Side-chain swaps in a minibinder for a rubrerythrin subfamily protein

The target is a rubrerythrin subfamily protein from Gammaproteobacteria, possibly a single domain of it.

Target sequence: MSNQQLGDFLAHSVELESEARERYLELAQAMIAHHNTDVAGFFNRMAEESRLHLEEVAEIAQDIELPGLKAWEFGWPEEESPEAVSYEAVHYRMSLRQAMLLALENERAAEKFYRSFADASSDGETRHLAAQFSAEEASHAAQLEKMLGKLPPDREHHLEEDDQPHMPE

Starting binder: MTLEEAERELREFREFVGDNVTKSGVRGFLRSLAREYGVSFFEVYDEYLRLSRRYGGASSAELIFRVLQDLIRVVDRRARQ

In silico complex, binder last:
């Protein structure tokens, strides 16, 4: 008898990581086209991280039949997708800080999703794997928080020094 | 993908979600549409927003599905050019 919960979990993992990779690649390309190369590089690295997660899931799923769910049939725990902030916050001149904050929100949403899946699963293997994926997303979020803490503040005009006319956009 | 196939996909989506259309559900449909037509997700999404504004922002299930129907026609027409 097949493990339906594990198959369902792995299918959700594939969809989540595939969506993340596809979006990061499109964002990277858009930033390259508008000469925002630092942010493009960051999104390409995030896309590569998602690709590596997909490879891990594929290895786990080698002998498991995954359900063929339509893109709208996935049971996400939030009414709004993890990307609800991403498309409204994206602009071609965004700072590296803004890009990292967007990625951090995605990592936190993935962490929450995997934790919720683990909590809802009655199958021991599914619970363990989902908890493991949740912990990995939490570790990625922590890494992003460290990187954010090392970044200088976004460039902004110093109100005490008046405007900053020497760095046009 | 053909217009008839995309409209069938929309009917299947509508039947699945009923009146409980969420942003994540709409995003899933848009992702599927972009994949099947082989076009950029961001371009499909931008067009969805543009069409949605014509109805004052699609706030009800009926308005959302009307926007999605219009979107399918736009995407299909562009794909045939």
């Amino acid at each position: 008898m097949s493990n339906q919960q594990l198959g369902d979990f792995l299918a959700h993992s594939v969809e989540l990581e595939s969506e993340a990779r596809e979006r990061y690649l499109e964002l990277a390309q858009a930033m390259i086209a508008h000469h925002n190369t630092d942010v493009a590089g960051f999104f390409n690295r995030m896309a590569e991280e998602s690709r590596l997660h997909l490879e891990e899931v594929a290895e786990i799923a080698q002998d498991i039949e995954l359900p063929g769910l339509k893109a709208w049939e996935f049971g996400w725990p939030e009414e709004e997708s993890p990307e609800a902030v991403s498309y409204e916050a994206v602009h071609y001149r965004m700072s590296l800080r803004q890009a990292m904050l967007l990625a951090l929100e995605n990592e936190r949403a993935a962490e929450k999703f995997y934790r919720s899946f683990a909590d809802a699963s009655s199958d021991g293997e599914t619970r363990h794997l989902a908890a493991q994926f949740s912990a990995e997303e939490a570790s990625h979020a922590a890494q992003l928080e460290k990187m954010l803490g090392k970044l200088p503040p976004d460039r902004e005009h110093h109100l005490e020094e008046d405007d900053q006319p020497h760095m046009p956009e | 993908m053909t217009l008839e196939e995309a409209e069938r996909e929309l009917r299947e989506f509508r039947e699945f979600v009923g009146d409980n259309v969420t942003k994540s559900g709409v995003r899933g449909f848009l992702r599927s549409l972009a994949r099947e037509y082989g076009v950029s997700f961001f371009e499909v999404y931008d067009e969805y927003l543009r069409l949605s504004r014509r109805y004052g922002g699609a706030s009800s299930a009926e308005l959302i599905f009307r926007v999605l129907q219009d979107l399918i026609r736009v995407v299909d027409r562009r794909a045939r050019q």

All structures and outcomes here are computed, so even a plausible effect on binding is a prediction, not a measurement.

Problem. Binder Phe16, in helix 1, lies against target Trp72 and Glu73, while Arg27, in helix 2, sits near the target's like-charged Arg23. What does F16Y/R27K do?

Solution. It ranks about level with the starting design, which remains the parent, the best so far. Tyr16 keeps both partners, Lys27 meets target Ala84, and binder Thr22 reaches target Glu78. Both swaps are conservative, which may explain the tie.

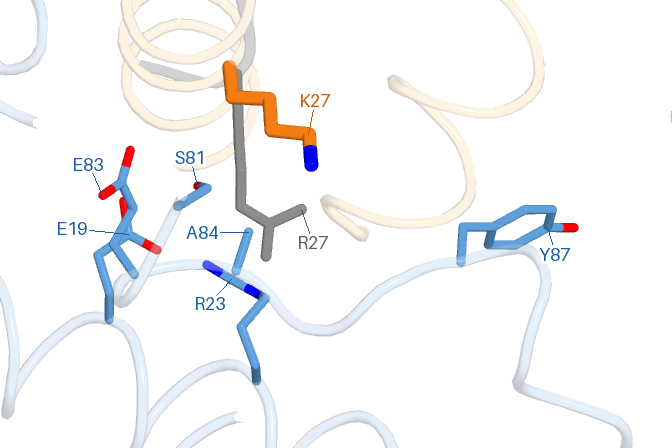
R27K near target Glu19, Arg23 and Ala84, with the old side chain gray, the new one orange and target residues blue. In every panel, a dashed line is a polar contact in that particular model; the discussion ignores those that don't recur across predictions.

Problem. Binder Ser32, in helix 2, only grazes target Ala71 and Trp72. What if it changes along with Phe16, in F16Y/S32E?

Solution. The variant ranks lower. Tyr16 holds the same contacts, and Glu32 now presses against Ala71 and Trp72. Since Tyr16 was tolerated before, suspicion falls on placing a carboxylate against nonpolar groups.

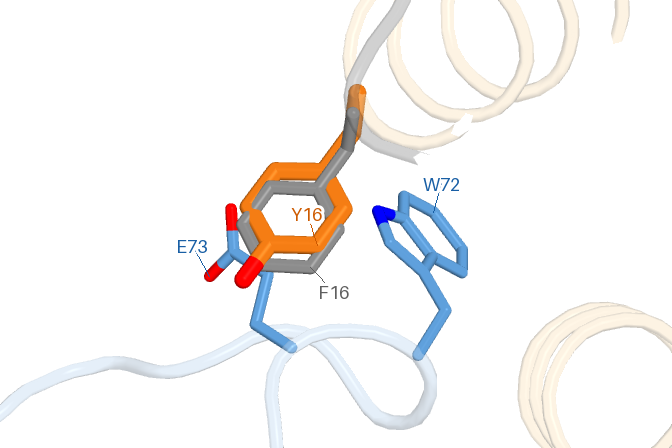
F16Y beside target Trp72 and Glu73.

Problem. Binder Phe13, in helix 1, rests on target Trp72. Phe41, in helix 3, rests on target Arg23 and hydrogen-bonds through its backbone to Glu26. How does F13H/F41N fare?

Solution. It scores below the parent. His13 stays on Trp72, and Asn41 bonds to target Glu22 and Glu26, but the binder shifts, breaking salt bridges from its Arg31 and Arg35 to target Glu19 and Glu15. The new polar contacts apparently cannot replace the phenyl rings' packing.

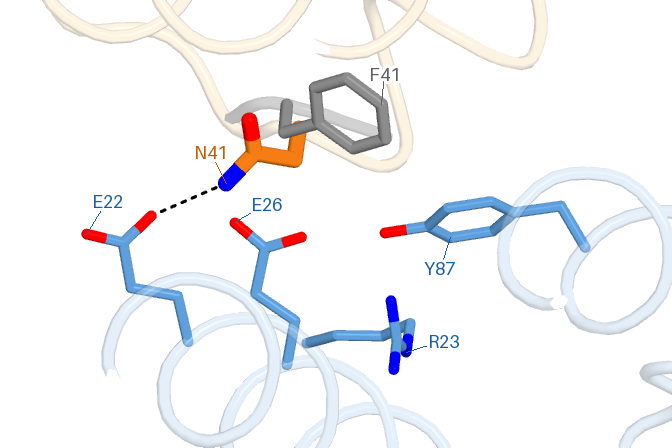
F41N among target Glu22, Arg23, Glu26 and Tyr87.

Problem. In binder helix 2, Arg31 pairs with target Glu19, close to Arg23, and Arg35 pairs with target Glu15 and Glu22. What follows from R31D/R35A?

Solution. Affinity is expected to fall sharply, and no reliable bound arrangement emerges. Removing two positive charges and adding a negative one probably suits this acidic helix poorly, though neither swap is tested alone.

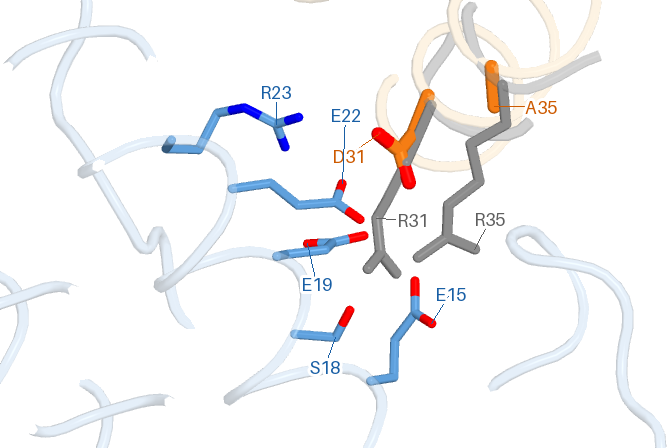
R31D and R35A facing target Glu15, Glu19 and Glu22.

Problem. Binder loop residue Thr22 brushes target Glu79. Phe42, in helix 3, covers target Glu26 and Leu27, with a backbone hydrogen bond to Glu26. Where does T22K/F42E rank?

Solution. Far lower, with the binder's placement uncertain. Glu42 would put an acid beside Glu26 and remove nonpolar cover from Leu27, a likely cost, although Lys22 may contribute.

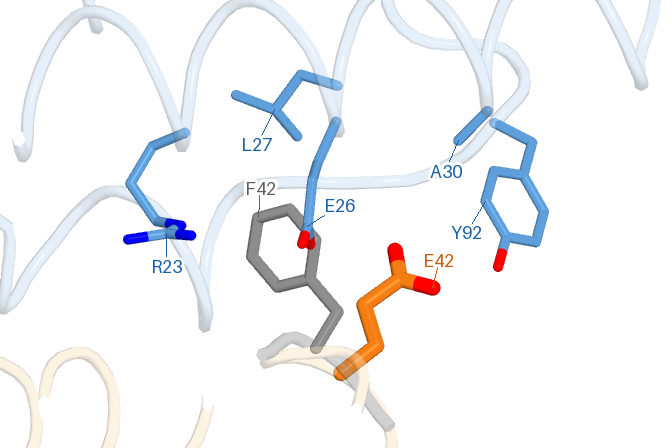
F42E near target Arg23, Glu26 and Leu27, overlaid on the parent's pose.

Problem. Binder Ser40, in the loop before helix 3, hydrogen-bonds to target Glu26. What happens when it and the lightly engaged Thr22 change in T22H/S40H?

Solution. The pair is expected to hurt badly, and the docking becomes unreliable. An imidazole may not fit where the small hydroxyl meets Glu26, but His22 could also be responsible.

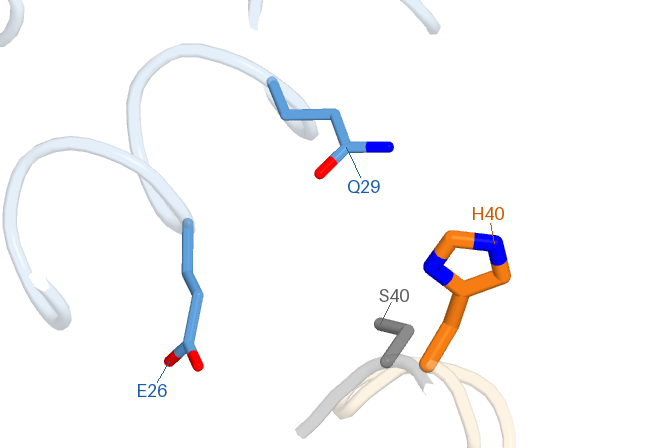
S40H beside target Glu26 and Gln29.

Problem. Binder Phe16 lies on target Trp72 and Glu73, Gly25 in helix 2 skims Trp72, and Arg27 neighbors target Arg23. What comes of F16A/G25K/R27N?

Solution. The design ranks lower. Lys25 reaches Trp72, but Ala16 hardly does, Asn27 only brushes target Glu80, and binder Phe42 loses its bond to target Glu26. Giving up the ring at 16 is one plausible cause.

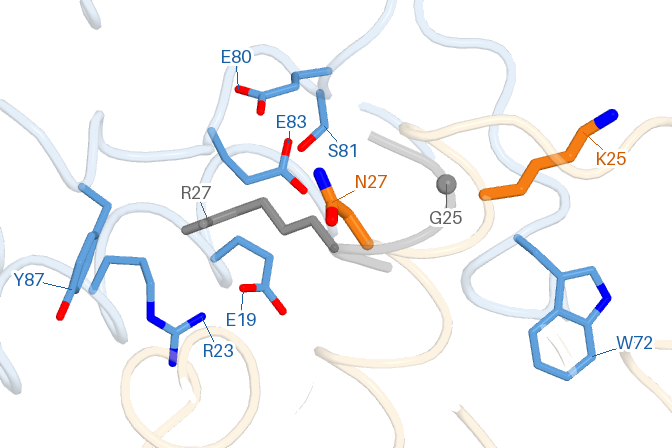
R27N and G25K with target Arg23, Trp72 and Glu80.

Problem. In binder helix 1, Glu9 forms a salt bridge with target Lys70 and joins Phe13 against Trp72. How does E9K/F13Y compare with the parent?

Solution. It scores far below, without a trustworthy model of the complex. Lys9 would turn attraction to Lys70 into repulsion, and the hydroxyl of Tyr13 might be awkward to bury.

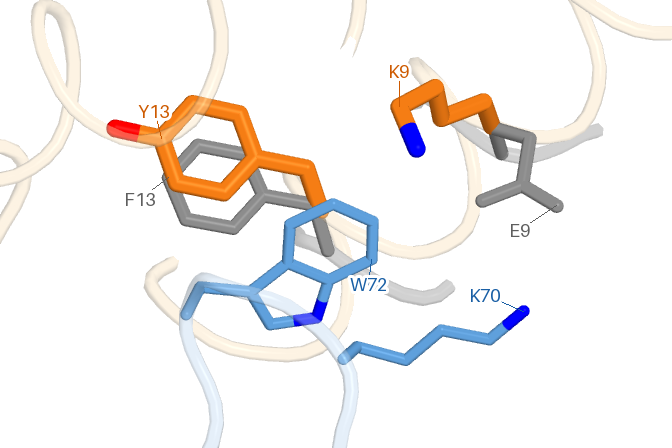
E9K and F13Y beside target Lys70 and Trp72.

Problem. Binder Ser24, in helix 2, hydrogen-bonds to the backbone of target Glu79, while Phe42 covers target Glu26 and Leu27. What is the effect of S24D/F42L?

Solution. It is expected to reduce affinity. The binder moves, and Asp24 finds no lasting partner. Leu42 touches Glu26, Leu27 and target Tyr87 but lacks the backbone bond. The target's acidic loop may repel the aspartate.

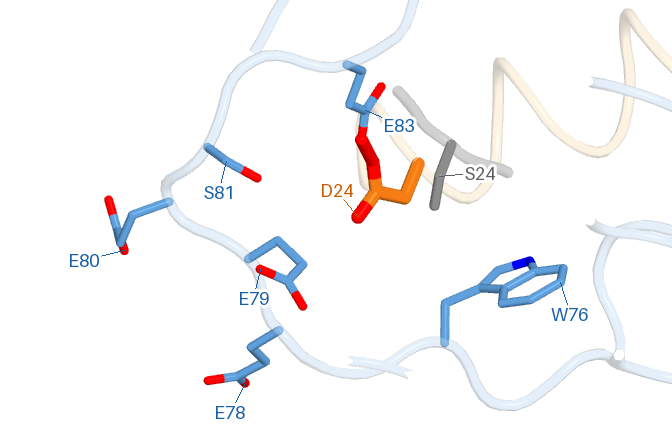
S24D near target Glu78, Glu79 and Glu80.

Problem. Binder Gly25 has only a glancing contact with target Trp72, and Ser40 bonds to target Glu26. What about G25M/S40N?

Solution. This variant ranks lower. Met25 still hardly reaches Trp72, and Asn40 touches Glu26 without a hydrogen bond. Binder Phe42 loses its own bond to Glu26, and Glu9 leaves Trp72. Together with His40, this suggests that serine's compact size matters.

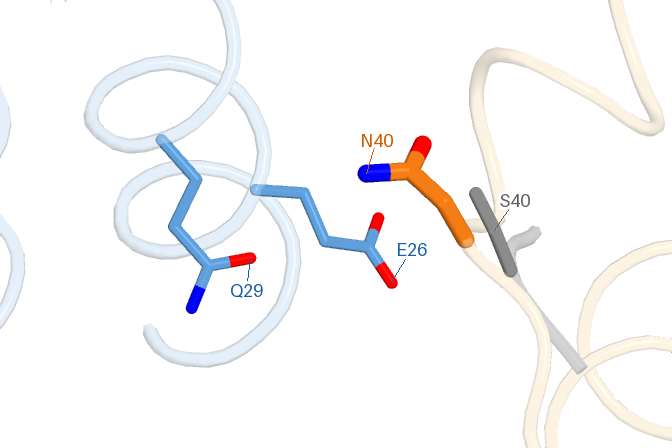
S40N next to target Glu26 and Gln29.

Problem. Binder Phe16 contacts target Trp72 and Glu73, and Arg31 both lies against and pairs with target Glu19. Where does F16E/R31T land?

Solution. Far below the parent, with no dependable docking. Glu16 would replace ring packing with a charge next to Glu73, and Thr31 may be too short to cover Glu19.

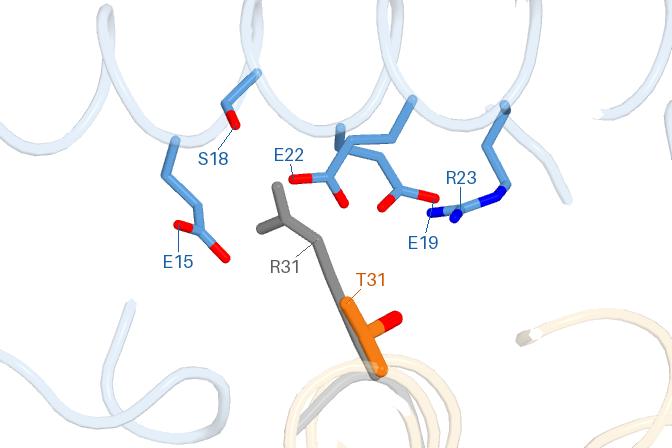
R31T near target Glu19, Glu22 and Arg23, overlaid on the parent's pose.

Problem. Binder Glu9 engages target Lys70 and Trp72, while Arg27 sits near target Arg23. What should we expect of E9F/R27Q?

Solution. A large predicted loss of affinity, with the binder's position unresolved. Phe9 cannot pair with Lys70. Gln27 removes a like-charge encounter, but also a positive charge that may suit the acidic surroundings.

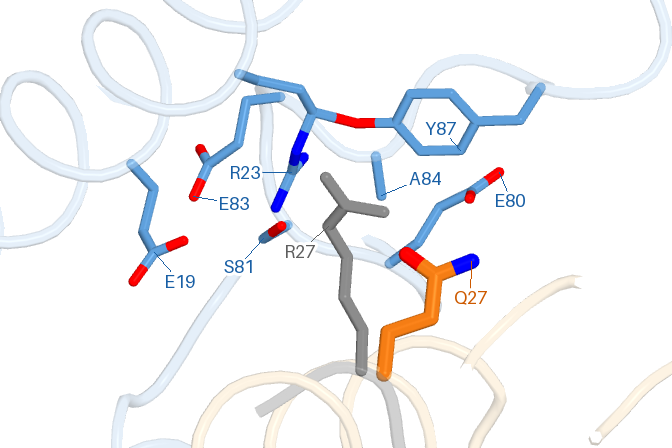
R27Q among target Glu19, Arg23 and Glu80.

Problem. Binder Arg27 and Arg31 both lie near target Arg23, and Arg31 holds the salt bridge to target Glu19. How does R27K/R31L fare?

Solution. It ranks higher and becomes the parent. Lys27 takes over the bridge to Glu19, hydrogen-bonds to target Ser81 and touches Ala84, while Leu31 lies against Glu19. Binder Ser32 settles onto target Trp72, though Phe42 loses its bond to Glu26. Lys27 made no such bridge alongside Arg31, so the swaps plausibly cooperate, keeping a partner for Glu19 with less positive charge around Arg23.

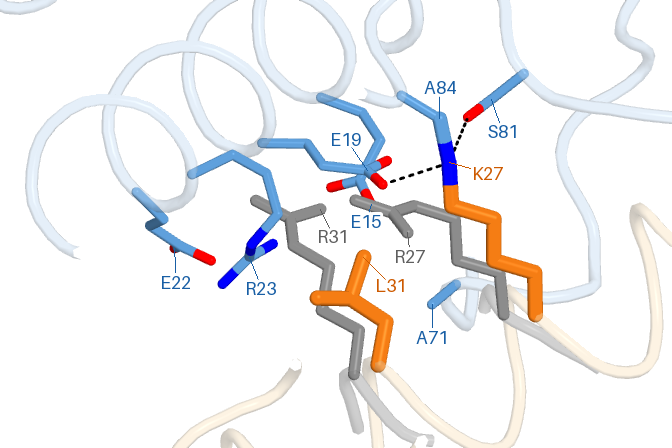
R31L and R27K with target Glu19, Arg23, Ser81 and Ala84.

Problem. In this parent, binder Phe16 still rests on target Trp72 and Glu73, and Glu47, in helix 3, has no lasting target contact. What does F16Y/E47D do?

Solution. It scores above the parent, and both swaps carry forward. Tyr16 keeps the same neighbors, Asp47 stays off the target, and binder Phe42 regains its bond to target Glu26. The contacts do not show which swap helps, and Tyr16 brought no gain in its earlier pairings.

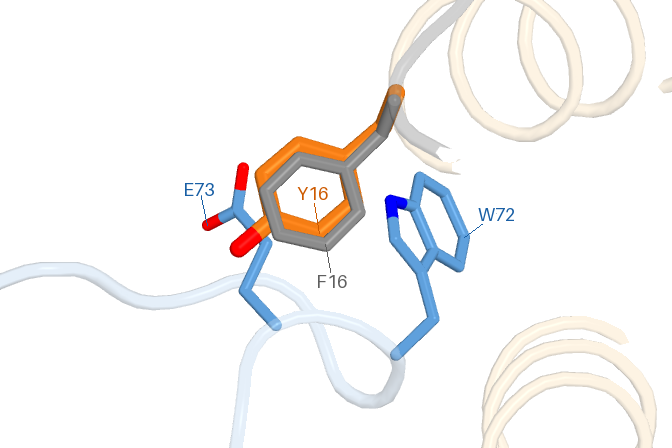
F16Y against target Trp72 and Glu73.

Problem. Binder Glu9 contacts target Lys70 and Trp72, whereas Leu49 and Arg50, in helix 3, have no regular target partners. What results from E9D/L49R/R50Y?

Solution. The trio is expected to enhance affinity and gives the next parent. Asp9 stays on Trp72 but drops the bridge to Lys70, which pairs with binder Glu12 in this design. Arg49 just grazes target Glu88, and Tyr50 makes no steady contact. Keeping acidic groups near Lys70 may make the change tolerable, but the gain has no clear explanation.

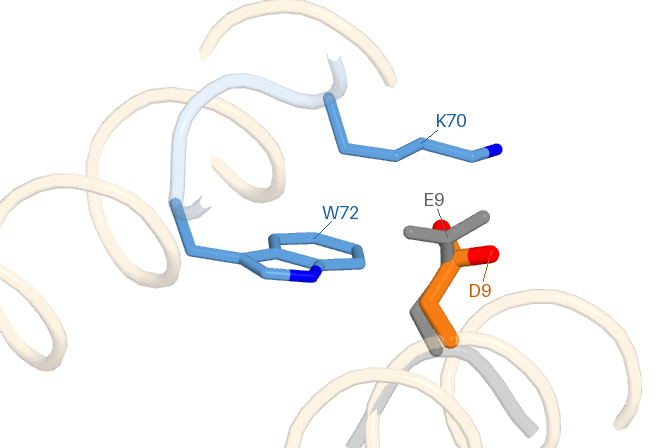
E9D near target Lys70 and Trp72.

Problem. Binder Thr22 brushes target Glu78, Lys27 engages target Glu19, Ser81 and Ala84, and Leu31 rests on Glu19. How does T22R/K27H/L31Y rank?

Solution. Much lower, with no convincing bound pose, so the parent stands. His27, shorter and mostly neutral, probably cannot keep the salt bridge, and Tyr31 may crowd the site. Arg22 cannot be cleared either, since every variant altering that position fares badly.

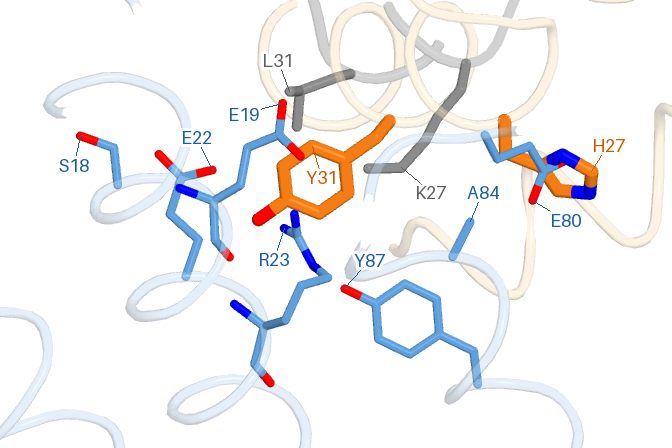
K27H and L31Y near target Glu19, Arg23 and Ala84, overlaid on the parent's pose.

The best design carries E9D/F16Y/R27K/R31L/E47D/L49R/R50Y. It ranks far higher than the start, and its interface is predicted with confidence.

Final binder: MTLEEAERDLREFREYVGDNVTKSGVKGFLLSLAREYGVSFFEVYDDYRYLSRRYGGASSAELIFRVLQDLIRVVDRRARQ

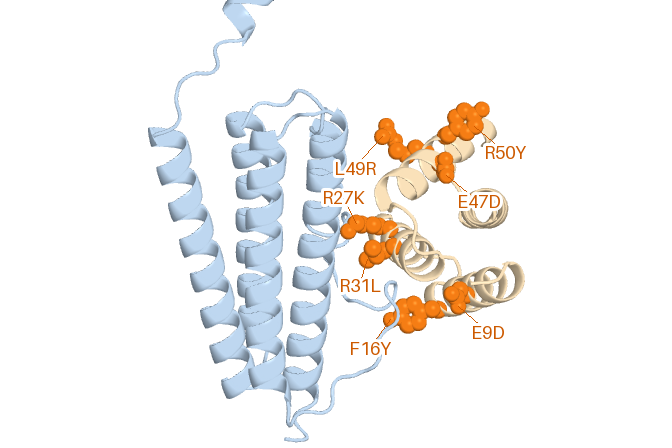
The final complex, with the target pale blue, the binder pale orange and side chains that differ from the start as orange spheres.

What does this target want? Every trial combines swaps, so preferences at single positions are inferences. Around target Trp72, the predictions favor an aromatic cluster of binder Phe13, Phe or Tyr at 16, and Phe29, with a small serine at 32. Near target Lys70, they favor acids at binder positions 9 and 12.

Along the target's acidic helix, they favor carefully placed positive charge: binder Lys27 for Glu19 and Arg35 for Glu15 and Glu22, with nonpolar Leu31 between them. Binder Ser40 supplies a hydrogen bond to target Glu26, while Phe41 and Phe42 together cover target Arg23, Glu26, Leu27 and Tyr87.

The predictions disfavor acids at binder positions 16, 24, 31, 32 and 42, loss of the acid at 9, larger residues at 22, 25 and 40, and small or polar replacements for the interface phenylalanines. They also suggest relieving the crowd of arginines around target Arg23, provided Glu19 keeps a positive partner.